The target was a thermonuclease family protein from Rhizobiaceae.

Target sequence: MAAEVLRIVDGDTLLVSARPWPQQTVEVFVRLRGIDAPEMKARCRQEREAATAARDRLVRLAGEGTSLLLTNVTGDKYFGRVVADVELPDGSNPAHDLIAAGLALPYDGGRKTSPRCGDAP

Starting antibody Fv, numbered sequentially along its heavy (H:) and light (L:) chains: VH: QVQLVQSGAEVKKPGSSVKVSCKASGGTVSQFIIHWVRQAPGQGLEWMGEIESIFGIIDYNQRFKGRVTITADESTSTAYMELSSLRSEDTAVYYCARNVTTEKKPAVDIWGQGTLVTVSS VL: DIVMTQTPLSLSVTPGQPASISCRSSQSLLDFLDIDSLHWYLQKPGQSPQLLIYEASNRASGVPDRFSGSGSGTDFTLKISRVEAEDVGVYYCMQLFSEQRTFGQGTKLEIK

Predicted starting complex, target first:
């Protein structure tokens, strides 16, 4: 499914305008499959700074106006958000780039077990 | 202006099935999430499930134990809800309702007129 | 499932007087955008439900400004500053936070 980036929410979530048909668009939040980015509203500064770095990287890869291909789209727990594989115009997957850059962790949809903050904000 | 028009009232015997239709005009069902909500006589509102047809995402209220099937037909702009293995306590008014799949309108805002289903021997 | 608890379940109001309805959820309704996924509906006698307030505090189109919503997280309030005869019906809160959507039990408003 072809889509265009409207904005980057955080290191693993985008708002896109998806075009399932030539005459129809839908705005939807997309969570990148396979990764867990640091939380923008985490209780500690260290995680918040890591979250900003992940988001800023995703802005450079797939900022506003970037064309995307969405595949393997599935539902998510939040209303108005889906989980998908994303392909950039150069054929790359931004989820892979973020993992390789150390800006996101691999995530398979299970319980998150790797806290980033340790024991203090 | 979007309107949701439902099929007419039905009288059913216990153990049978009912299929209620919900036709969208002034838009297409692919632009919406279509919810199904029922209301037994003198009772409150009970969410039954929803369909987002662009991505094929369907969620059901687990209390119906797989008795509900929700579908949509894009060519006729019509959503359907089928309830099987009917019991007398399934006597209710069944509503369809929409919300759009955009950040700006996350609420259920337009409701059909309701369809009375009476289950009696 | 997220349990939505409305109080009171019934309310009788003299025309022109204020009314207040509470909705509490069993868990926070703040989503990943820090938006409360809590909505208010009115069902007038013999009619389908109609949206009054969305995302806790925003009035839907065409809803009079005597209706207001407030609260966040788990505690929400719908207020009617001056009740009119046309406000009679049953008020419901609804959460769209969880995939298992739920309504409150309803609050019946009558004119005394």
């Amino acid at each position: 499914m072809a889509a265009e980036v409207l904005r980057i929410v955080d290191g693993d979530t985008l708002l896109v305008s998806a075009r399932p048909w030539p005459q129809q668009t839908v705005e939807v939040f997309v969570r990148l499959r396979g990764i867990d980015a640091p939380e923008m509203k985490a209780r500690c500064r260290q995680e918040r700074e890591a979250a900003t770095a992940a988001r800023d990287r995703l802005v450079r890869l797939a900022g506003e106006g970037t064309s995307l291909l969405l595949t393997n789209v599935t539902g998510d727990k939040y209303f108005g958000r889906v989980v998908a594989d994303v392909e950039l115009p150069d054929g790359s997957n931004p989820a892979h780039d973020l993992i390789a850059a150390g800006l996101a962790l691999p995530y398979d949809g299970g319980r998150k077990t790797s806290p980033r903050c340790g024991d203090a904000p | 202006q979007v309107q949701l028009v439902q099929s007419g009232a039905e009288v059913k015997k216990p153990g049978s099935s009912v299929k209620v239709s919900c036709k969208a005009s002034g838009g297409t069902v692919s632009q919406f999430i279509i919810h199904w909500v029922r209301q037994a006589p003198g009772q409150g509102l009970e969410w039954m499930g929803e369909i987002e047809s662009i991505f094929g995402i369907i969620d059901y209220n687990q209390r119906f134990k797989g008795r509900v099937t929700i579908t949509a037909d894009e060519s006729t702009s019509t959503a359907y809800m089928e309830l099987s293995s009917l019991r007398s306590e399934d006597t209710a008014v069944y509503y369809c309702a929409r919300n759009v799949t955009t950040e700006k309108k996350p609420a259920v805002d337009i409701w059909g007129q309701g369809t009375l289903v009476t289950v009696s021997s | 499932d997220i349990v939505m608890t409305q109080t009171p379940l019934s309310l009788s109001v003299t025309p022109g007087q204020p009314a207040s309805i509470s909705c509490r959820s069993s868990q926070s309704l703040l989503d990943f955008l820090d938006i409360d996924s809590l909505h208010w509906y009115l069902q007038k006698p013999g009619q389908s439900p109609q949206l009054l307030i969305y995302e806790a505090s925003n009035r839907a189109s065409g809803v009079p400004d005597r209706f207001s919503g407030s609260g966040s997280g788990t505690d929400f309030t719908l207020k009617i500053s001056r009740v009119e005869a046309e406000d009679v019906g049953v008020y419901y809160c609804m959460q769209l936070f969880s995939e298992q959507r739920t309504f409150g039990q309803g609050t019946k408003l009558e004119i005394k």

All structures and outcomes here were predicted by a model, and none was checked by experiment.

## Design 1

The starting antibody served as the first reference. H:isoleucine 57, which rested against target Thr74 and Gly75, was mutated to threonine. Predicted affinity weakened. The model could not place this antibody reliably, but a smaller, more polar side chain probably covered that loop less well.

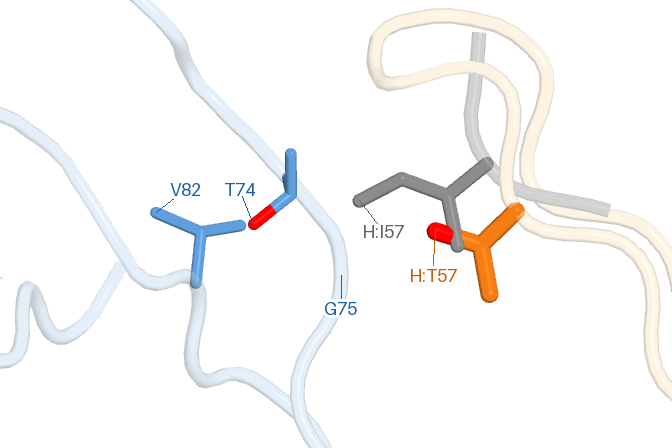
H:isoleucine 57 (gray) to threonine (orange), with target Thr74, Gly75 and Val82 (blue). Dashes in these pictures mark polar contacts in a single prediction; the text follows the consensus of the predictions, so the two can differ.

## Design 2

This design changed L:phenylalanine 32 to glutamate and L:arginine 101 to leucine. The ring had touched target Thr13, Phe29, Tyr78 and Arg81, and the arginine target Phe79. The model indicated a weaker interface. No dependable pose emerged. Burying a carboxylate among aromatic rings may have been costly, though neither mutation was tested alone.

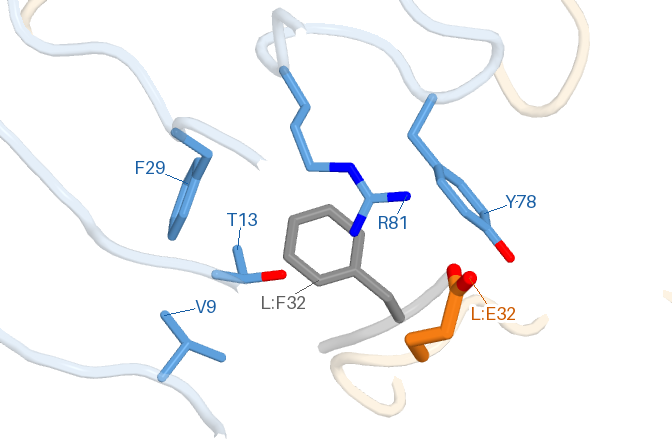
L:phenylalanine 32 to glutamate, overlaid on the reference pose, with target Thr13, Phe29, Tyr78 and Arg81.

## Design 3

H:glutamine 31, which only grazed target Gln24, was mutated to tyrosine. The resulting sequence was predicted to bind more loosely. Its placement was uncertain, and losing so faint a contact did not explain the decline.

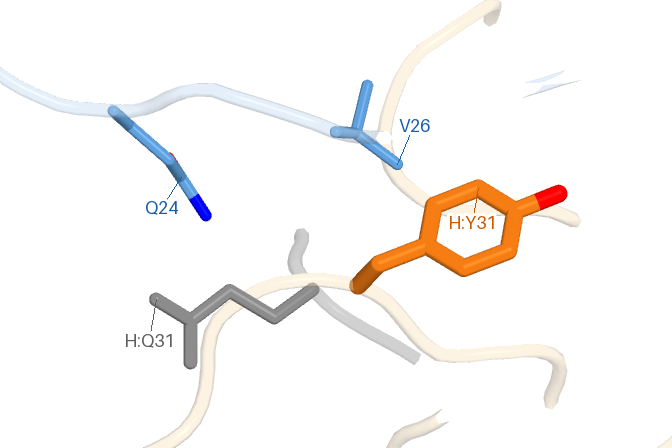
H:glutamine 31 to tyrosine, with target Gln24 and Val26.

## Design 4

Mutating H:threonine 102 to serine and H:proline 106 to arginine replaced residues that brushed target Glu27 and lay against target Phe79, respectively. Predicted affinity improved, and this design became the reference.

H:Arg106 kept the Phe79 contact and added a hydrogen bond to its backbone, which proline cannot donate. Nearby, H:Thr101 bonded to the backbone of target Glu27 and met Gly80, and H:Glu103 reached target Leu15. This better-seated heavy-chain loop apparently outweighed a lost bond between L:Glu99 and the backbone of target Lys77.

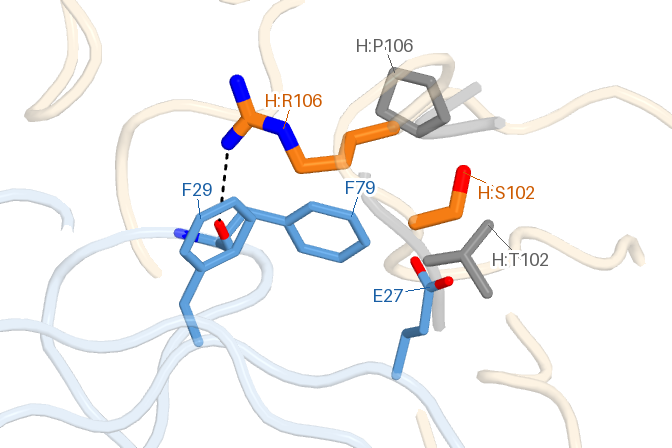
H:proline 106 to arginine and H:threonine 102 to serine, with target Glu27, Phe29 and Phe79.

## Design 5

H:glutamate 52, in marginal contact with target Val82, was mutated to phenylalanine. The modelled interface strengthened greatly, making this the new reference. The ring settled against target Val26, and H:Ser102 gained a hydrogen bond to target Glu27. A charged group is costly to strip of water, so a hydrophobic ring probably suited this valine-rich surface much better.

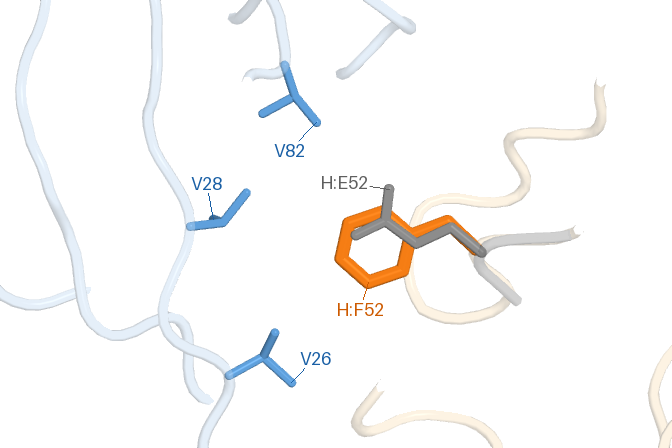
H:glutamate 52 to phenylalanine, with target Val26, Val28 and Val82.

## Design 6

H:asparagine 99, which lay against target Phe79, was mutated to isoleucine. This sequence was predicted to bind about as tightly, so the reference stayed. Isoleucine kept the contact, while H:Ser102 touched target Glu27 without its hydrogen bond. Extra hydrophobicity here seemed to offer no net gain.

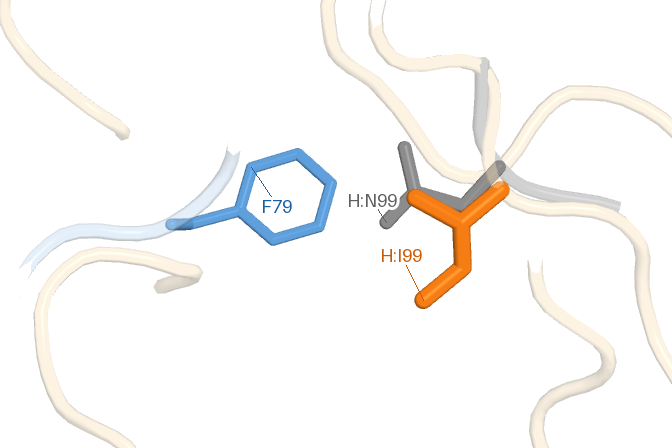
H:asparagine 99 to isoleucine, with target Phe79.

## Design 7

This design changed H:serine 30 to alanine and H:phenylalanine 55 to leucine. The serine had touched target Trp21, while the ring spanned target Met1, Val28, Val73 and Val82. Computed affinity fell. H:Ala30 only skimmed target Trp21 and Gln24, H:Leu55 retained just Met1, and H:Ser102 lost its hydrogen bond. Leucine was plausibly too small to cover the valines.

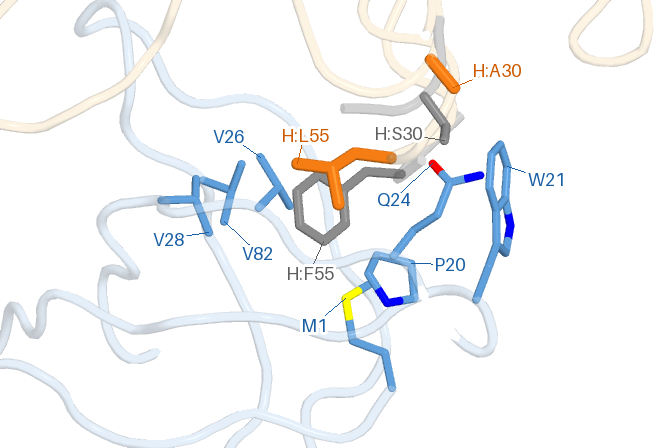
H:phenylalanine 55 to leucine and H:serine 30 to alanine, with target Met1, Trp21, Val28 and Val82.

## Design 8

The mutations were H:phenylalanine 52 to glycine, H:isoleucine 54 to methionine, H:phenylalanine 55 to tyrosine and L:glutamate 99 to aspartate. The heavy-chain residues had covered target Met1, Pro20, Val26, Val28, Val73 and Val82, and the glutamate had touched target Lys77. The model indicated a much weaker interface. It found no reliable pose, perhaps because so much hydrophobic packing was disturbed at once.

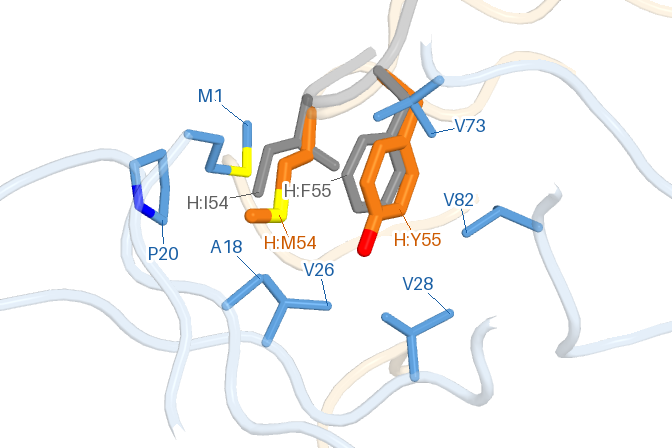
H:phenylalanine 55 to tyrosine and H:isoleucine 54 to methionine, overlaid on the reference pose, with target Met1, Pro20, Val26 and Val28.

## Design 9

This design combined H:phenylalanine 55 to tyrosine, H:isoleucine 57 to leucine, H:serine 102 to proline and L:leucine 96 to phenylalanine. On the target, these had respectively contacted Met1 and nearby valines, Thr74 and Gly75, Glu27, and Phe79. The sequence was predicted to bind far more loosely. Without a trustworthy pose the cause remained open, although a buried tyrosine hydroxyl and proline's inability to donate a hydrogen bond were both candidates.

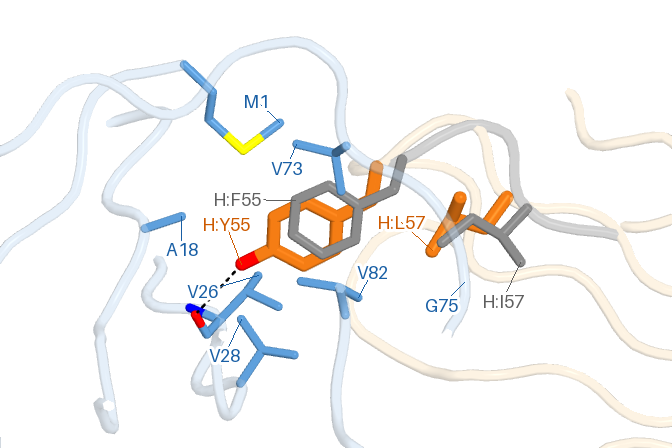
H:phenylalanine 55 to tyrosine and H:isoleucine 57 to leucine, with target Met1, Val28, Val73, Gly75 and Val82.

## Design 10

H:isoleucine 57 to valine was paired with L:aspartate 34 to arginine. The isoleucine had touched target Thr74 and Gly75, and the aspartate had formed a salt bridge with target Lys41. Predicted affinity dropped. Valine kept both contacts, whereas arginine still touched Lys41 but could not pair with its positive charge, making the charge reversal the likelier cause.

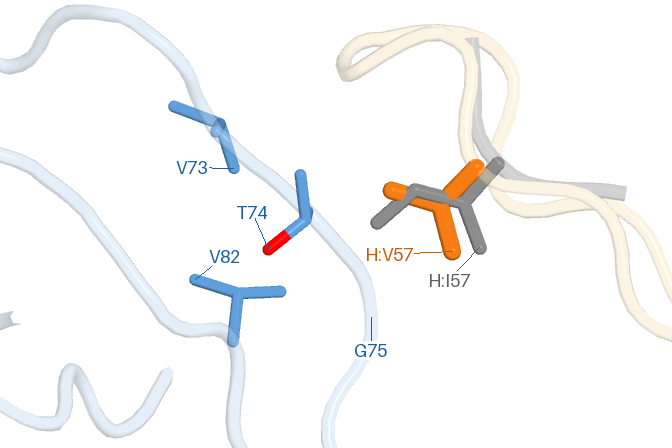
H:isoleucine 57 to valine, with target Val73, Thr74, Gly75 and Val82.

## Design 11

The mutations were H:threonine 101 to arginine and H:serine 102 to lysine. Both original residues had hydrogen-bonded to target Glu27, and the threonine also touched Gly80. The modelled interface weakened. Neither replacement held a lasting target contact, and H:Glu103 lost its backbone bond to Glu27. Although positive charge might seem to suit a glutamate, short polar side chains apparently fitted better.

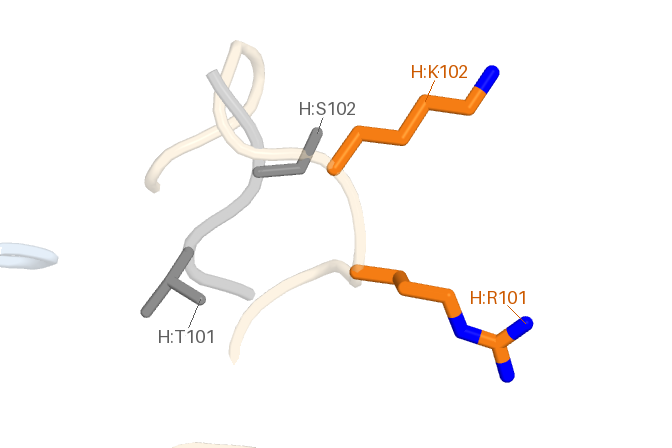
H:threonine 101 to arginine and H:serine 102 to lysine, with the reference overlaid on the new pose and no target residue near enough to draw.

## Design 12

This design changed H:threonine 28 to serine, H:glutamine 31 to alanine, H:glutamate 103 to proline and L:arginine 101 to leucine. H:Thr28 had hydrogen-bonded to target Gln24, and H:Gln31 had grazed target Gln24 through Val26. H:Glu103 had made a salt bridge with target Arg7, a bond from its backbone to Glu27, and contacts with Leu15 and Phe29. L:Arg101 had touched target Phe79. The sequence was predicted to bind more tightly and became the reference.

H:Ser28 and H:Ala31 made only faint contacts, and H:Pro103 kept just Leu15 and Phe29. L:Leu101 stayed against target Phe79, which gained H:His35 as H:Arg106 drew back. Proline may have stiffened its loop, and leucine may have suited the aromatic ring, but their contributions could not be separated. Leucine's acceptance here also hinted that L:Glu32 had been the problem in design 2.

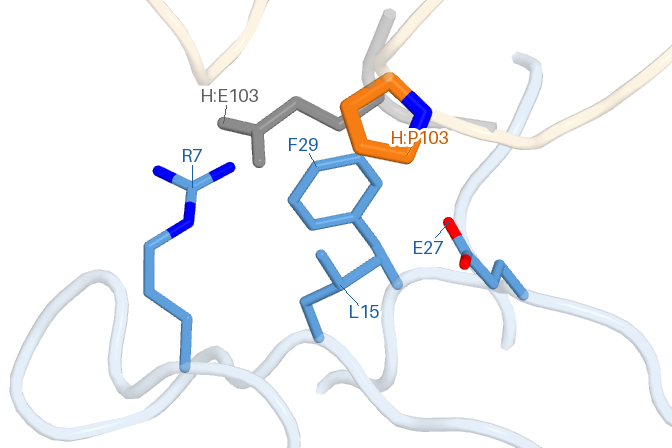
H:glutamate 103 to proline, with target Arg7, Leu15, Glu27 and Phe29.

## Design 13

The mutations were H:serine 28 to aspartate, H:arginine 106 to phenylalanine, L:aspartate 34 to threonine and L:serine 98 to arginine. L:Asp34 had paired with target Lys41, while the others together only brushed target Gln24, Phe29, Lys77 and Phe79. Computed affinity declined.

H:Asp28 bonded to target Gln24, and H:Phe106 met target Phe79 and Gly80. However, the salt bridge and the hydrogen bonds to target Glu27 disappeared, and L:Arg98, while touching target Tyr78, put positive charge beside Lys77. These costs probably exceeded the gains.

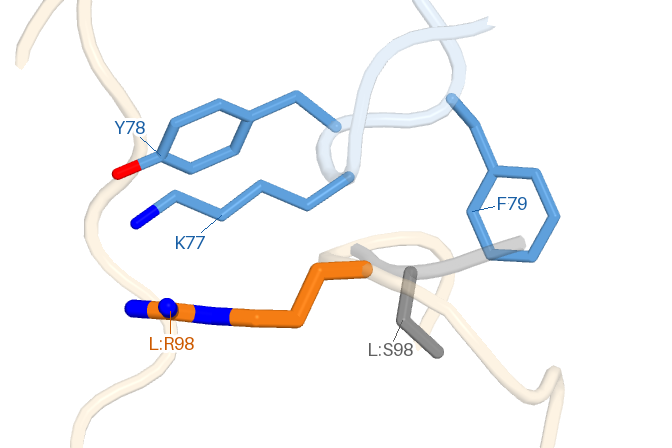
L:serine 98 to arginine, with target Lys77, Tyr78 and Phe79.

## Design 14

L:aspartate 31, which rested on target Tyr78, was mutated to asparagine. The model indicated a far weaker interface. Asparagine kept that contact, but H:Ser102 lost its bond to target Glu27, and L:Leu33 left target Val9. The negative charge may have mattered, though these modest contact changes did not explain so large a drop.

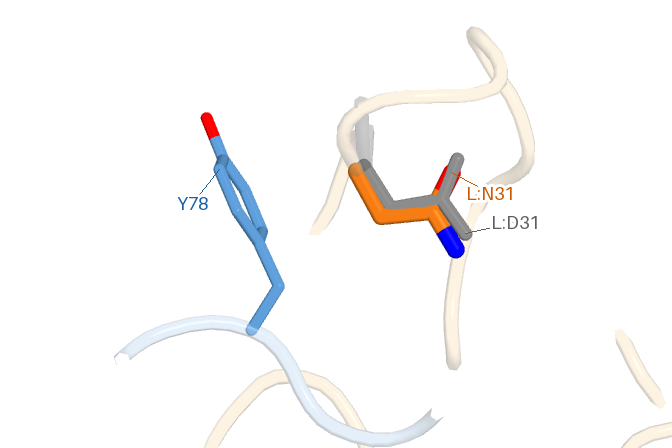
L:aspartate 31 to asparagine, with target Tyr78.

## Design 15

This design changed L:phenylalanine 32 to arginine and L:phenylalanine 97 to leucine. Both rings had touched target Tyr78. The first also met target Thr13, Phe29 and Arg81, while L:Phe97 shared a backbone hydrogen bond with target Phe79. The sequence was predicted to bind much more loosely.

L:Arg32 formed salt bridges with target Asp10 and Asp12 but approached the target's positive Arg31, Arg81 and Lys112. L:Leu97 kept only the backbone bond, and L:Asp31 also left Tyr78. Repulsion and lost aromatic packing likely outweighed the new bridges.

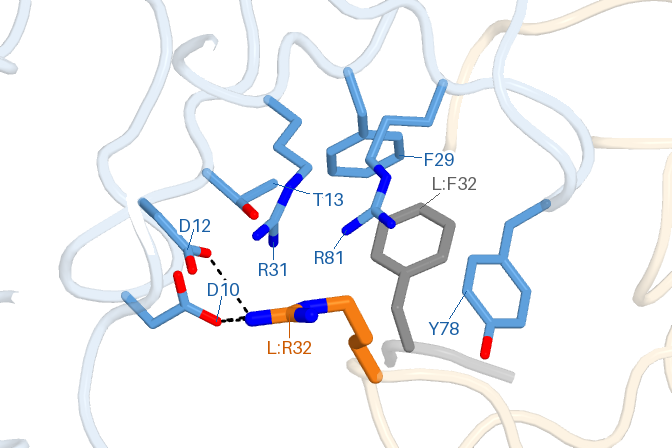
L:phenylalanine 32 to arginine, with target Asp10, Asp12, Arg31, Tyr78 and Arg81.

## Design 16

The mutations were H:serine 28 to glycine, H:serine 30 to alanine, L:leucine 33 to glycine and L:leucine 96 to valine. The serines had grazed target Gln24 and Trp21, L:Leu33 had covered target Val9 and Phe29, and L:Leu96 had touched target Phe79. Predicted affinity weakened.

H:Ala30 met Trp21 and L:Val96 kept Phe79, but neither glycine held a contact. L:Asp31 and L:Asp34 also lost packing against target Tyr78 and Lys41, suggesting that removing L:Leu33 loosened their loop.

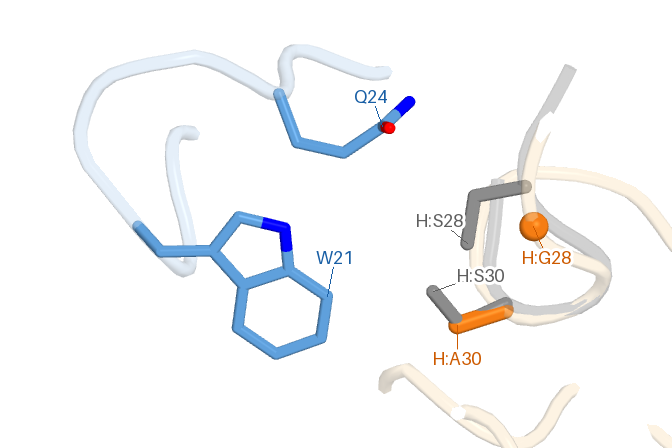
H:serine 30 to alanine and H:serine 28 to glycine, with target Trp21 and Gln24.

## What the predictions favored

Design 12 was the best overall, with a confidently modelled interface and far better predicted binding than the start. It carried H:Ser28, H:Ala31, H:Phe52, H:Ser102, H:Pro103, H:Arg106 and L:Leu101.

Final sequence: VH: QVQLVQSGAEVKKPGSSVKVSCKASGGSVSAFIIHWVRQAPGQGLEWMGEIFSIFGIIDYNQRFKGRVTITADESTSTAYMELSSLRSEDTAVYYCARNVTSPKKRAVDIWGQGTLVTVSS VL: DIVMTQTPLSLSVTPGQPASISCRSSQSLLDFLDIDSLHWYLQKPGQSPQLLIYEASNRASGVPDRFSGSGSGTDFTLKISRVEAEDVGVYYCMQLFSEQLTFGQGTKLEIK

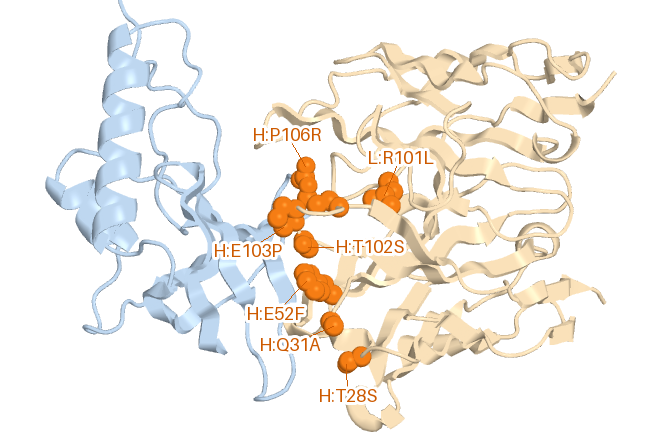
The final complex, with the target pale blue, the antibody pale orange and side chains that differ from the start as orange spheres.

The predictions favored hydrophobic cover for the target's valine-rich strands and adjoining loops, supplied by H:Phe52, H:Ile54, H:Phe55 and H:Ile57. They also favored aromatic rings at L:32 and L:97 against target Tyr78, leucine at L:33 against target Val9 and Phe29, and packing from both chains around target Phe79.

The preferred polar residues were short hydrogen-bonding ones at H:101 and H:102 for target Glu27, and aspartates at L:31 and L:34, beside target Tyr78 and Lys41. Designs fared worse in the model when they shrank the main hydrophobic side chains, put a charge at L:32, neutralized L:Asp31 or brought arginine near target Lys41 or Lys77, although most of those mutations were tested only in combination.